The target was a bacterial RNA polymerase sigma factor, possibly a single domain of it, with the sequence: MTVKEYNQCVELYSDRVFRFIYKNTRDRDDADDVVQNAFEILWKNHERVEFGKCRSYLFTVAYHNFIDNVRKMKRITRMEEHHEDLMEAPDRSYKGVKEIVNQALAKLPEIQKNVVMLRDYEGYDYAEIGNITGLAESQVKVYIFRARQTLKDYLVGVEKVI

The starting design was an 89-residue minibinder: DEEEELEVIAELIREFVELFKEFLKSPGNPEARKKLLKKMQALKKRVRKYLSKKGTSNPKARRFYFQLIFSLRVLIIALEVASEDDKKQ

The two are predicted to dock like this:
């Protein structure tokens, strides 16, 4: 890609990469470091990377750096658990549904959970997820299919639990 | 104002809970499942408007709307998969 195309990649994808890493690390400085490292690596290789593939390349580098950091720290802790305090919801129903949704997600292998989180929480498309995870798009589709089947099997069968 | 937003949130929760009860009651009826899917998608679309540029800036309310959309999306996925299974028959 050209220098102008590189600058477009920074503008288009910097915030998306940051939000993905920050949501999982909950540390702004760590997320900034991962994002900066990803764009430094892209810059070093920009002549070899096509502009149409820069998103895949960026998320691939950032994801692997993030996964390595996660393994070292062993603390993907409580990213969503402290946000429910403000809910003035009926106790019986909303909290129960949230718990069931979380239990369904917990049935997924880690790679399938990450793929579903990228798809359904962060809003990335299949091609972007493939680029991020290092999976072929066909494997991303298989993992999403398996994840969605597991969610359906658990959630459709839940009527006997509530 | 905050009081009005709490009322909106309570109303959205009530509507979501009613859709979830309907989810539990329609385990094998393809037509009921398709109708419920449309209702959940419509609710999700309405909730997204509160996160738009003209929506709320209250960070606590925004976290609620994100959580509700995520929960709806998971239930929608389950209904979409069940509906695809119906087409294979």
């Amino acid at each position: 890609m050209t220098v102008k195309e590189y600058n477009q990649c920074v503008e288009l994808y910097s915030d998306r990469v940051f939000r993905f890493i920050y949501k999982n690390t909950r540390d702004r400085d760590d997320a900034d470091d991962v994002v900066q490292n990803a764009f430094e690596i892209l810059w070093k290789n920009h002549e070899r990377v096509e502009f149409g593939k820069c998103r895949s390349y960026l998320f691939t580098v950032a994801y692997h750096n993030f996964i390595d950091n996660v393994r070292k720290m062993k603390r993907i802790t409580r990213m969503e658990e402290h946000h429910e305090d403000l809910m003035e919801a009926p106790d019986r129903s909303y909290k129960g549904v949230k718990e069931i949704v979380n239990q369904a997600l917990a049935k997924l292998p880690e790679i399938q959970k990450n793929v579903v989180m990228l798809r359904d929480y962060e809003g990335y498309d299949y091609a972007e997820i493939g680029n991020i995870t290092g999976l072929a798009e066909s494997q991303v589709k298989v993992y999403i299919f398996r994840a969605r089947q597991t969610l359906k099997d658990y959630l459709v069968g839940v009527e006997k639990v509530i | 104002d905050e009081e009005e937003e709490l009322e909106v949130i309570a109303e959205l929760i009530r509507e979501f809970v009613e859709l979830f009860k309907e989810f539990l009651k329609s385990p094998g009826n393809p037509e009921a499942r398709k109708k419920l899917l449309k209702k959940m998608q419509a609710l999700k679309k309405r909730v997204r408007k509160y996160l738009s540029k003209k929506g709320t800036s209250n960070p606590k309310a925004r976290r609620f709307y994100f959580q509700l959309i995520f929960s709806l999306r998971v239930l929608i996925i389950a209904l979409e998969v069940a509906s695809e299974d119906d087409k294979k028959q």

The site combined a hydrophobic helical surface on the target, including Tyr94, Val97, Val101 and Leu155, with a loop around Pro90 and charged residues such as Asp120 and Lys152. The binder met it with helices 1 and 3. All structures and binding changes described here were computed, not observed experimentally.

## Positions 60 and 77

Mutating lysine 60 to glutamate and isoleucine 77 to alanine was predicted to weaken the association greatly. In helix 3, Lys60 had rested on target Leu86, and Ile77 on target Asp120, Arg148 and Leu151. The variant could not be placed reliably. Alanine probably left a gap, although the charge reversal may also have mattered.

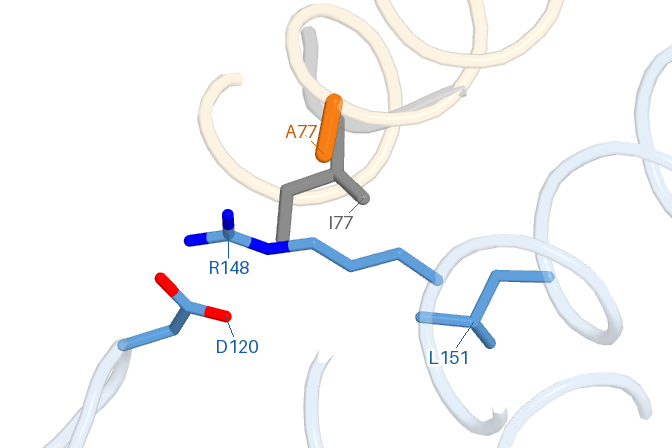
Isoleucine 77 to alanine, laid onto the earlier pose by target Asp120, Arg148 and Leu151, with the old side chain gray, the new one orange and target residues blue. Throughout, dashed lines are the polar contacts of just the one model drawn; the text follows the consensus of the predictions, so the two can differ.

## Position 75

For leucine 75 to methionine, the predicted verdict was reduced binding. This helix 3 leucine had lain against target Leu155, and without it the binding geometry became uncertain. The contact may suit a branched side chain better than a flexible one.

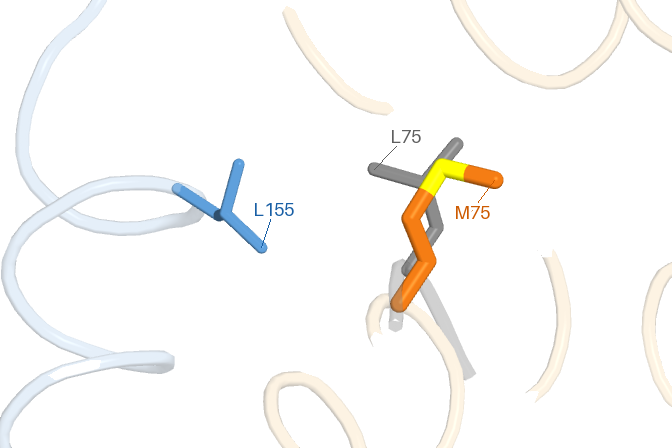
Leucine 75 to methionine, near target Leu155.

## Positions 21 and 64

With lysine 21 changed to isoleucine and phenylalanine 64 to tyrosine, the binder was expected to bind less strongly. Lys21 in helix 1 had no stable target contact, whereas Phe64 in helix 3 had touched target Met87 and Tyr94. No dependable structure of the complex emerged, and the two effects could not be separated.

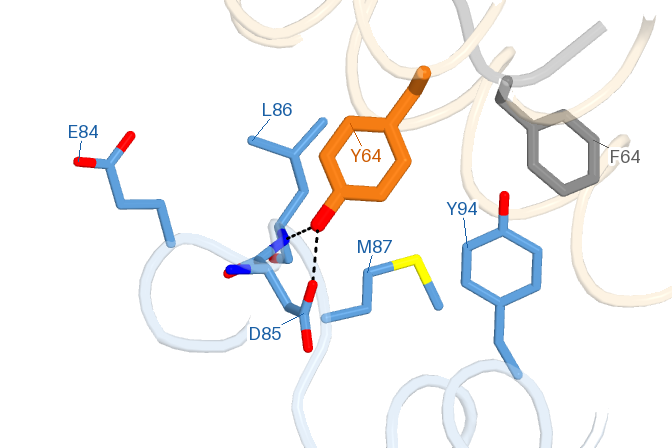
Phenylalanine 64 to tyrosine, near target Leu86, Met87 and Tyr94.

## Position 13

Once isoleucine 13 was changed to tyrosine, the design became a tighter binder in the model. The helix 1 ring kept isoleucine's contacts with target Pro90 and Tyr94 but lost Ala89. Binder Ile9 gained Pro90, while binder Phe64 left Tyr94 for target Glu88 and Ala89. Aromatic rings stack well on proline, which may explain the gain. The mutation was carried forward.

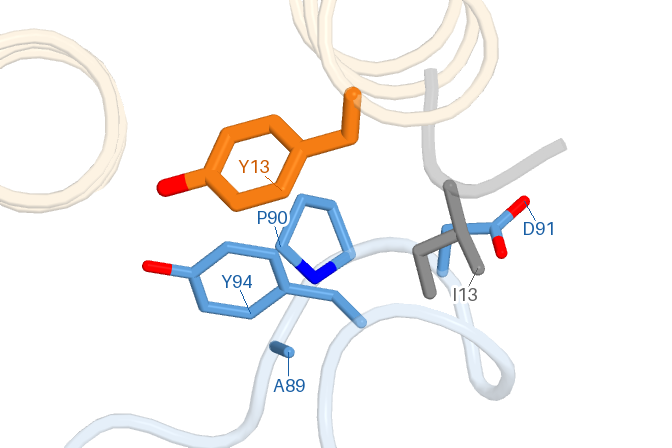
Isoleucine 13 to tyrosine, near target Ala89, Pro90, Asp91 and Tyr94.

## Position 10

Mutation of alanine 10 to methionine diminished predicted binding. The helix 1 alanine had only grazed target Pro90 and Asp91. Methionine pressed against Pro90, but binder Gln67 and Ser71 lost their packing on target Tyr94, suggesting that the added bulk disturbed the neighbouring interface.

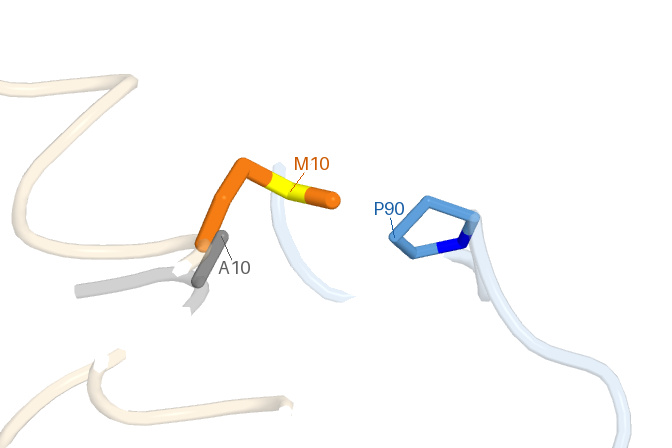
Alanine 10 to methionine, beside target Pro90.

## Positions 13 and 23

Relative to the best design so far, tyrosine 13 to arginine with phenylalanine 23 to tyrosine greatly weakened the computed association. The binder shifted, and Arg13 retained target Tyr94 but not Pro90. Binder Tyr23 scarcely reached target Leu155 and Val156, where phenylalanine had nestled. Either mutation could have brought unwelcome polarity to a hydrophobic contact.

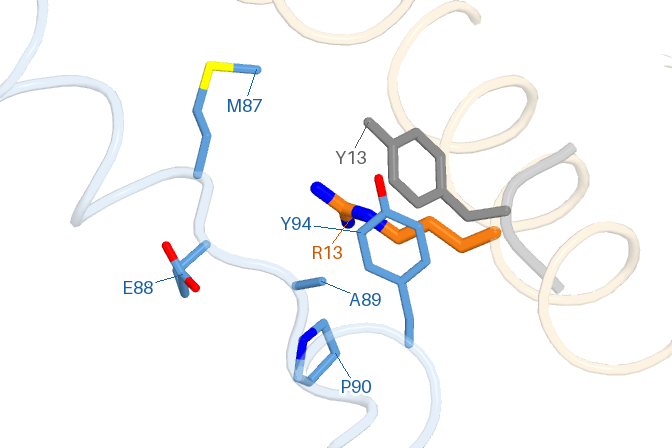
Tyrosine 13 to arginine, with the old binder laid onto the new pose by target Ala89, Pro90 and Tyr94.

## Position 21

The modelled verdict on lysine 21 to asparagine was sharply reduced binding, with the binder's placement in doubt. Lys21 had no persistent target partner, so contacts did not explain this. Asparagine favors helices less than lysine does and may have unsettled helix 1.

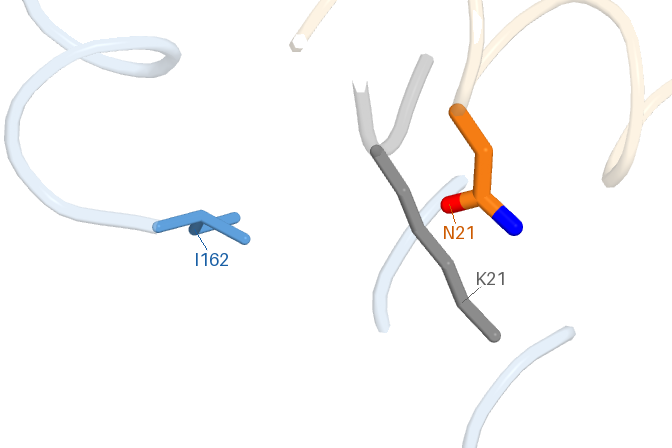
Lysine 21 to asparagine, shown with target Ile162.

## Positions 59 and 64

Given proline 59 to lysine and phenylalanine 64 to tyrosine, the binder was expected to bind more strongly, and both mutations were kept. Position 59 in helix 3 made no lasting target contact in either form. Tyr64 stayed on target Pro90, exchanged packing on Glu88 and Ala89 for Met87, and hydrogen-bonded to the Glu88 backbone. That bond, or removing a proline from the helix, may have helped. The same tyrosine had appeared in a weaker variant, so its value remained uncertain.

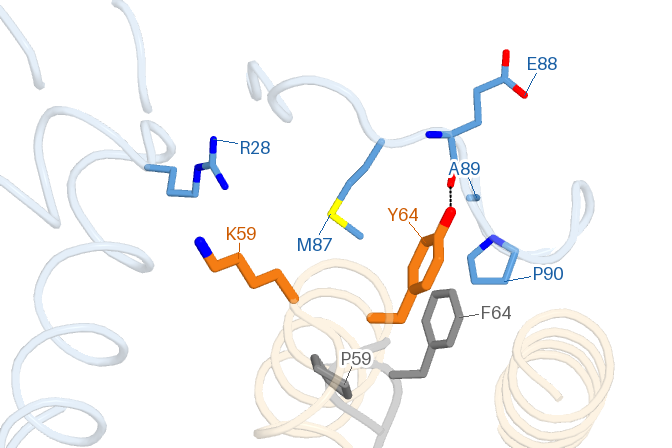
Phenylalanine 64 to tyrosine and proline 59 to lysine, shown with target Met87, Glu88, Ala89 and Pro90.

## Positions 27 and 66

After proline 27 was changed to histidine and phenylalanine 66 to lysine, the design became a weaker binder in the prediction. The loop proline had only brushed target Val156. His27 formed a backbone hydrogen bond with target Glu159, while binder Phe23 lost Val156. In helix 3, Lys66 lay against target Arg19 as phenylalanine had, but now paired two positive charges, a plausible cost.

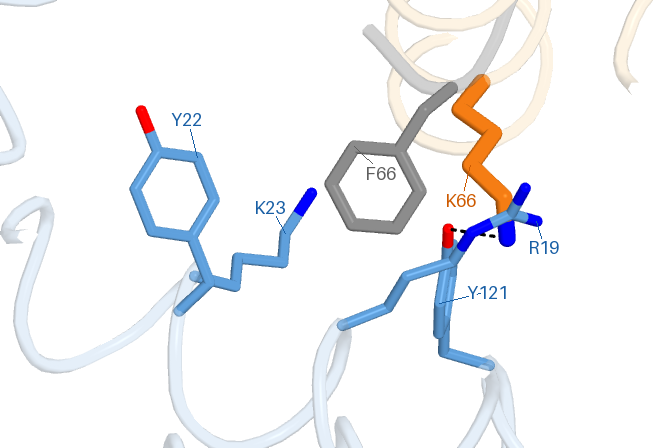
Phenylalanine 66 to lysine, near target Arg19, Lys23 and Tyr121.

## Positions 14 and 67

Mutation of arginine 14 to asparagine and glutamine 67 to tyrosine severely diminished computed binding. Arg14 in helix 1 had formed a salt bridge with target Asp91, and Gln67 in helix 3 had leaned on target Tyr94. The variant found no convincing position. Losing the charge pair or crowding Tyr94 could each account for this.

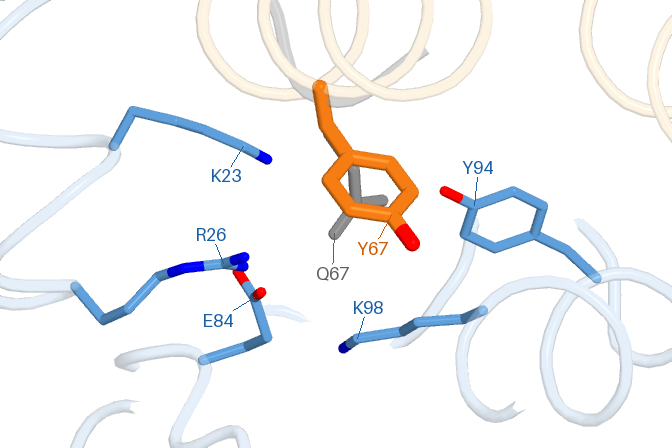
Glutamine 67 to tyrosine, laid onto the earlier pose by target Lys23, Tyr94 and Lys98.

## Position 66

Relative to the best design so far, phenylalanine 66 to glutamate barely altered the predicted association and was not kept. Glutamate preserved the packing on target Arg19 and added a salt bridge to it, but approached target Asp15. Attraction and repulsion may have cancelled.

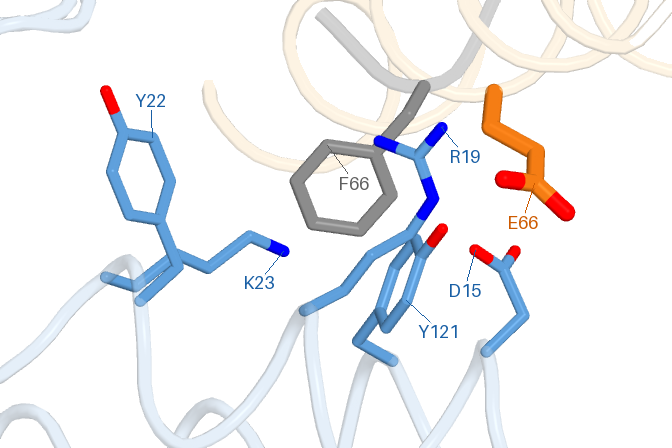
Phenylalanine 66 to glutamate, near target Asp15 and Arg19.

## Positions 66 and 85

For phenylalanine 66 to glutamate with aspartate 85 to glutamate, the computed verdict was essentially unchanged binding. Glu66 traded packing on target Arg19 for a salt bridge. In helix 3, Glu85 maintained aspartate's bridge to target Lys152 and added a hydrogen bond to target Gln149. These polar contacts brought no evident gain, and neither mutation was retained.

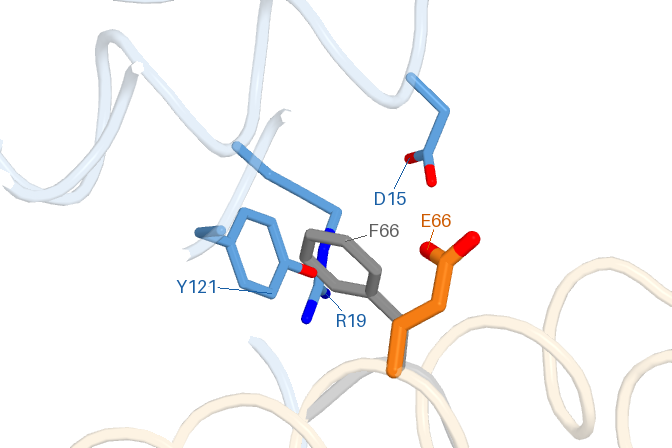
Phenylalanine 66 to glutamate, with the old binder laid onto the new pose by target Asp15, Arg19 and Tyr121.

## Positions 61 and 67

With alanine 61 mutated to isoleucine and glutamine 67 to glutamate, the binder was predicted to bind more strongly, and both were carried forward. Position 61 in helix 3 had no consistent target contact before or after. Glu67 kept glutamine's packing on target Tyr94, added a hydrogen bond to it and formed a salt bridge with target Lys23. This made glutamate the likelier contributor, though it was never tested alone.

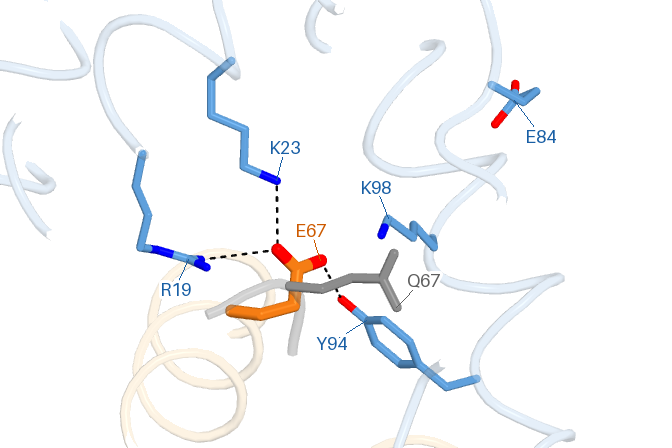
Glutamine 67 to glutamate, near target Lys23, Tyr94 and Lys98.

## Positions 2 and 74

Once glutamate 2 became aspartate and valine 74 became isoleucine, the modelled binder was neither clearly tighter nor weaker. Position 2 in helix 1 remained without a steady partner. Ile74 in helix 3 kept target Val101 and reached Leu151, while binder Phe66 lost a backbone hydrogen bond to target Tyr121. The extra methyl group seemed tolerated, but the pair was not kept.

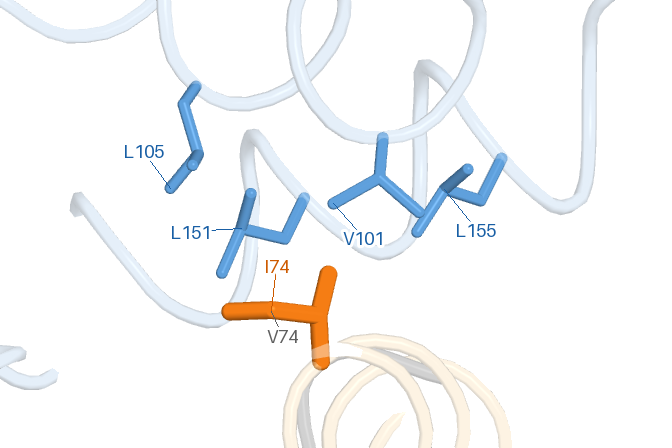
Valine 74 to isoleucine, near target Val101 and Leu151.

## Positions 6 and 24

Mutation of leucine 6 to phenylalanine and leucine 24 to phenylalanine roughly preserved predicted binding. In helix 1, Phe6 gained a contact with target Pro90, while Phe24 kept target Lys160 but lost Ile162. The changes may have offset each other, and neither was adopted.

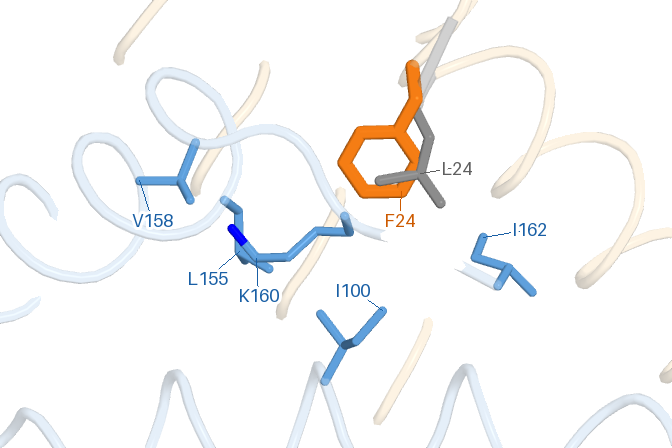
Leucine 24 to phenylalanine, near target Lys160 and Ile162.

## The final design

The best design overall carried Tyr13, Lys59, Ile61, Tyr64 and Glu67, and was predicted to bind far better than the start, with a confidently modelled interface.

Its sequence was: DEEEELEVIAELYREFVELFKEFLKSPGNPEARKKLLKKMQALKKRVRKYLSKKGTSNKKIRRYYFELIFSLRVLIIALEVASEDDKKQ

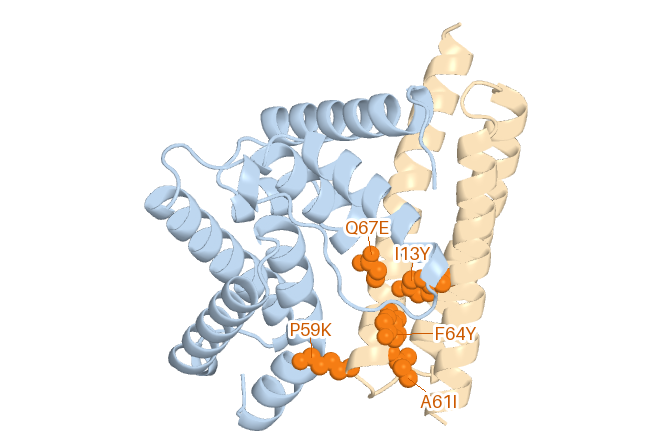
The whole final complex, with the target pale blue, the binder pale orange and side chains differing from the start as orange spheres.

The predictions favored a broad hydrophobic face. Binder Phe16, Val17, Phe20, Phe23 and Leu24 covered the target from Tyr94 and Val97 to Val156 and Ile162, while binder Phe70, Val74, Leu75 and Ile77 met target Leu105, Val101, Leu155 and Leu151, respectively. Against the target's Pro90 loop, they favored an aromatic ring at binder position 13, a small residue at 10 and, less certainly, tyrosine at 64.

Complementary charges accompanied this packing: binder Arg14 faced target Asp91, binder Glu67 faced target Lys23, and an acid at binder position 85 faced target Lys152. The predictions argued against methionine at binder position 10 or 75 and asparagine at 21. More tentatively, since these mutations came in pairs, they disfavored shrinking binder Ile77, adding polarity at 23, arginine at 13, bulk at 67, and a positive charge at 66 beside target Arg19.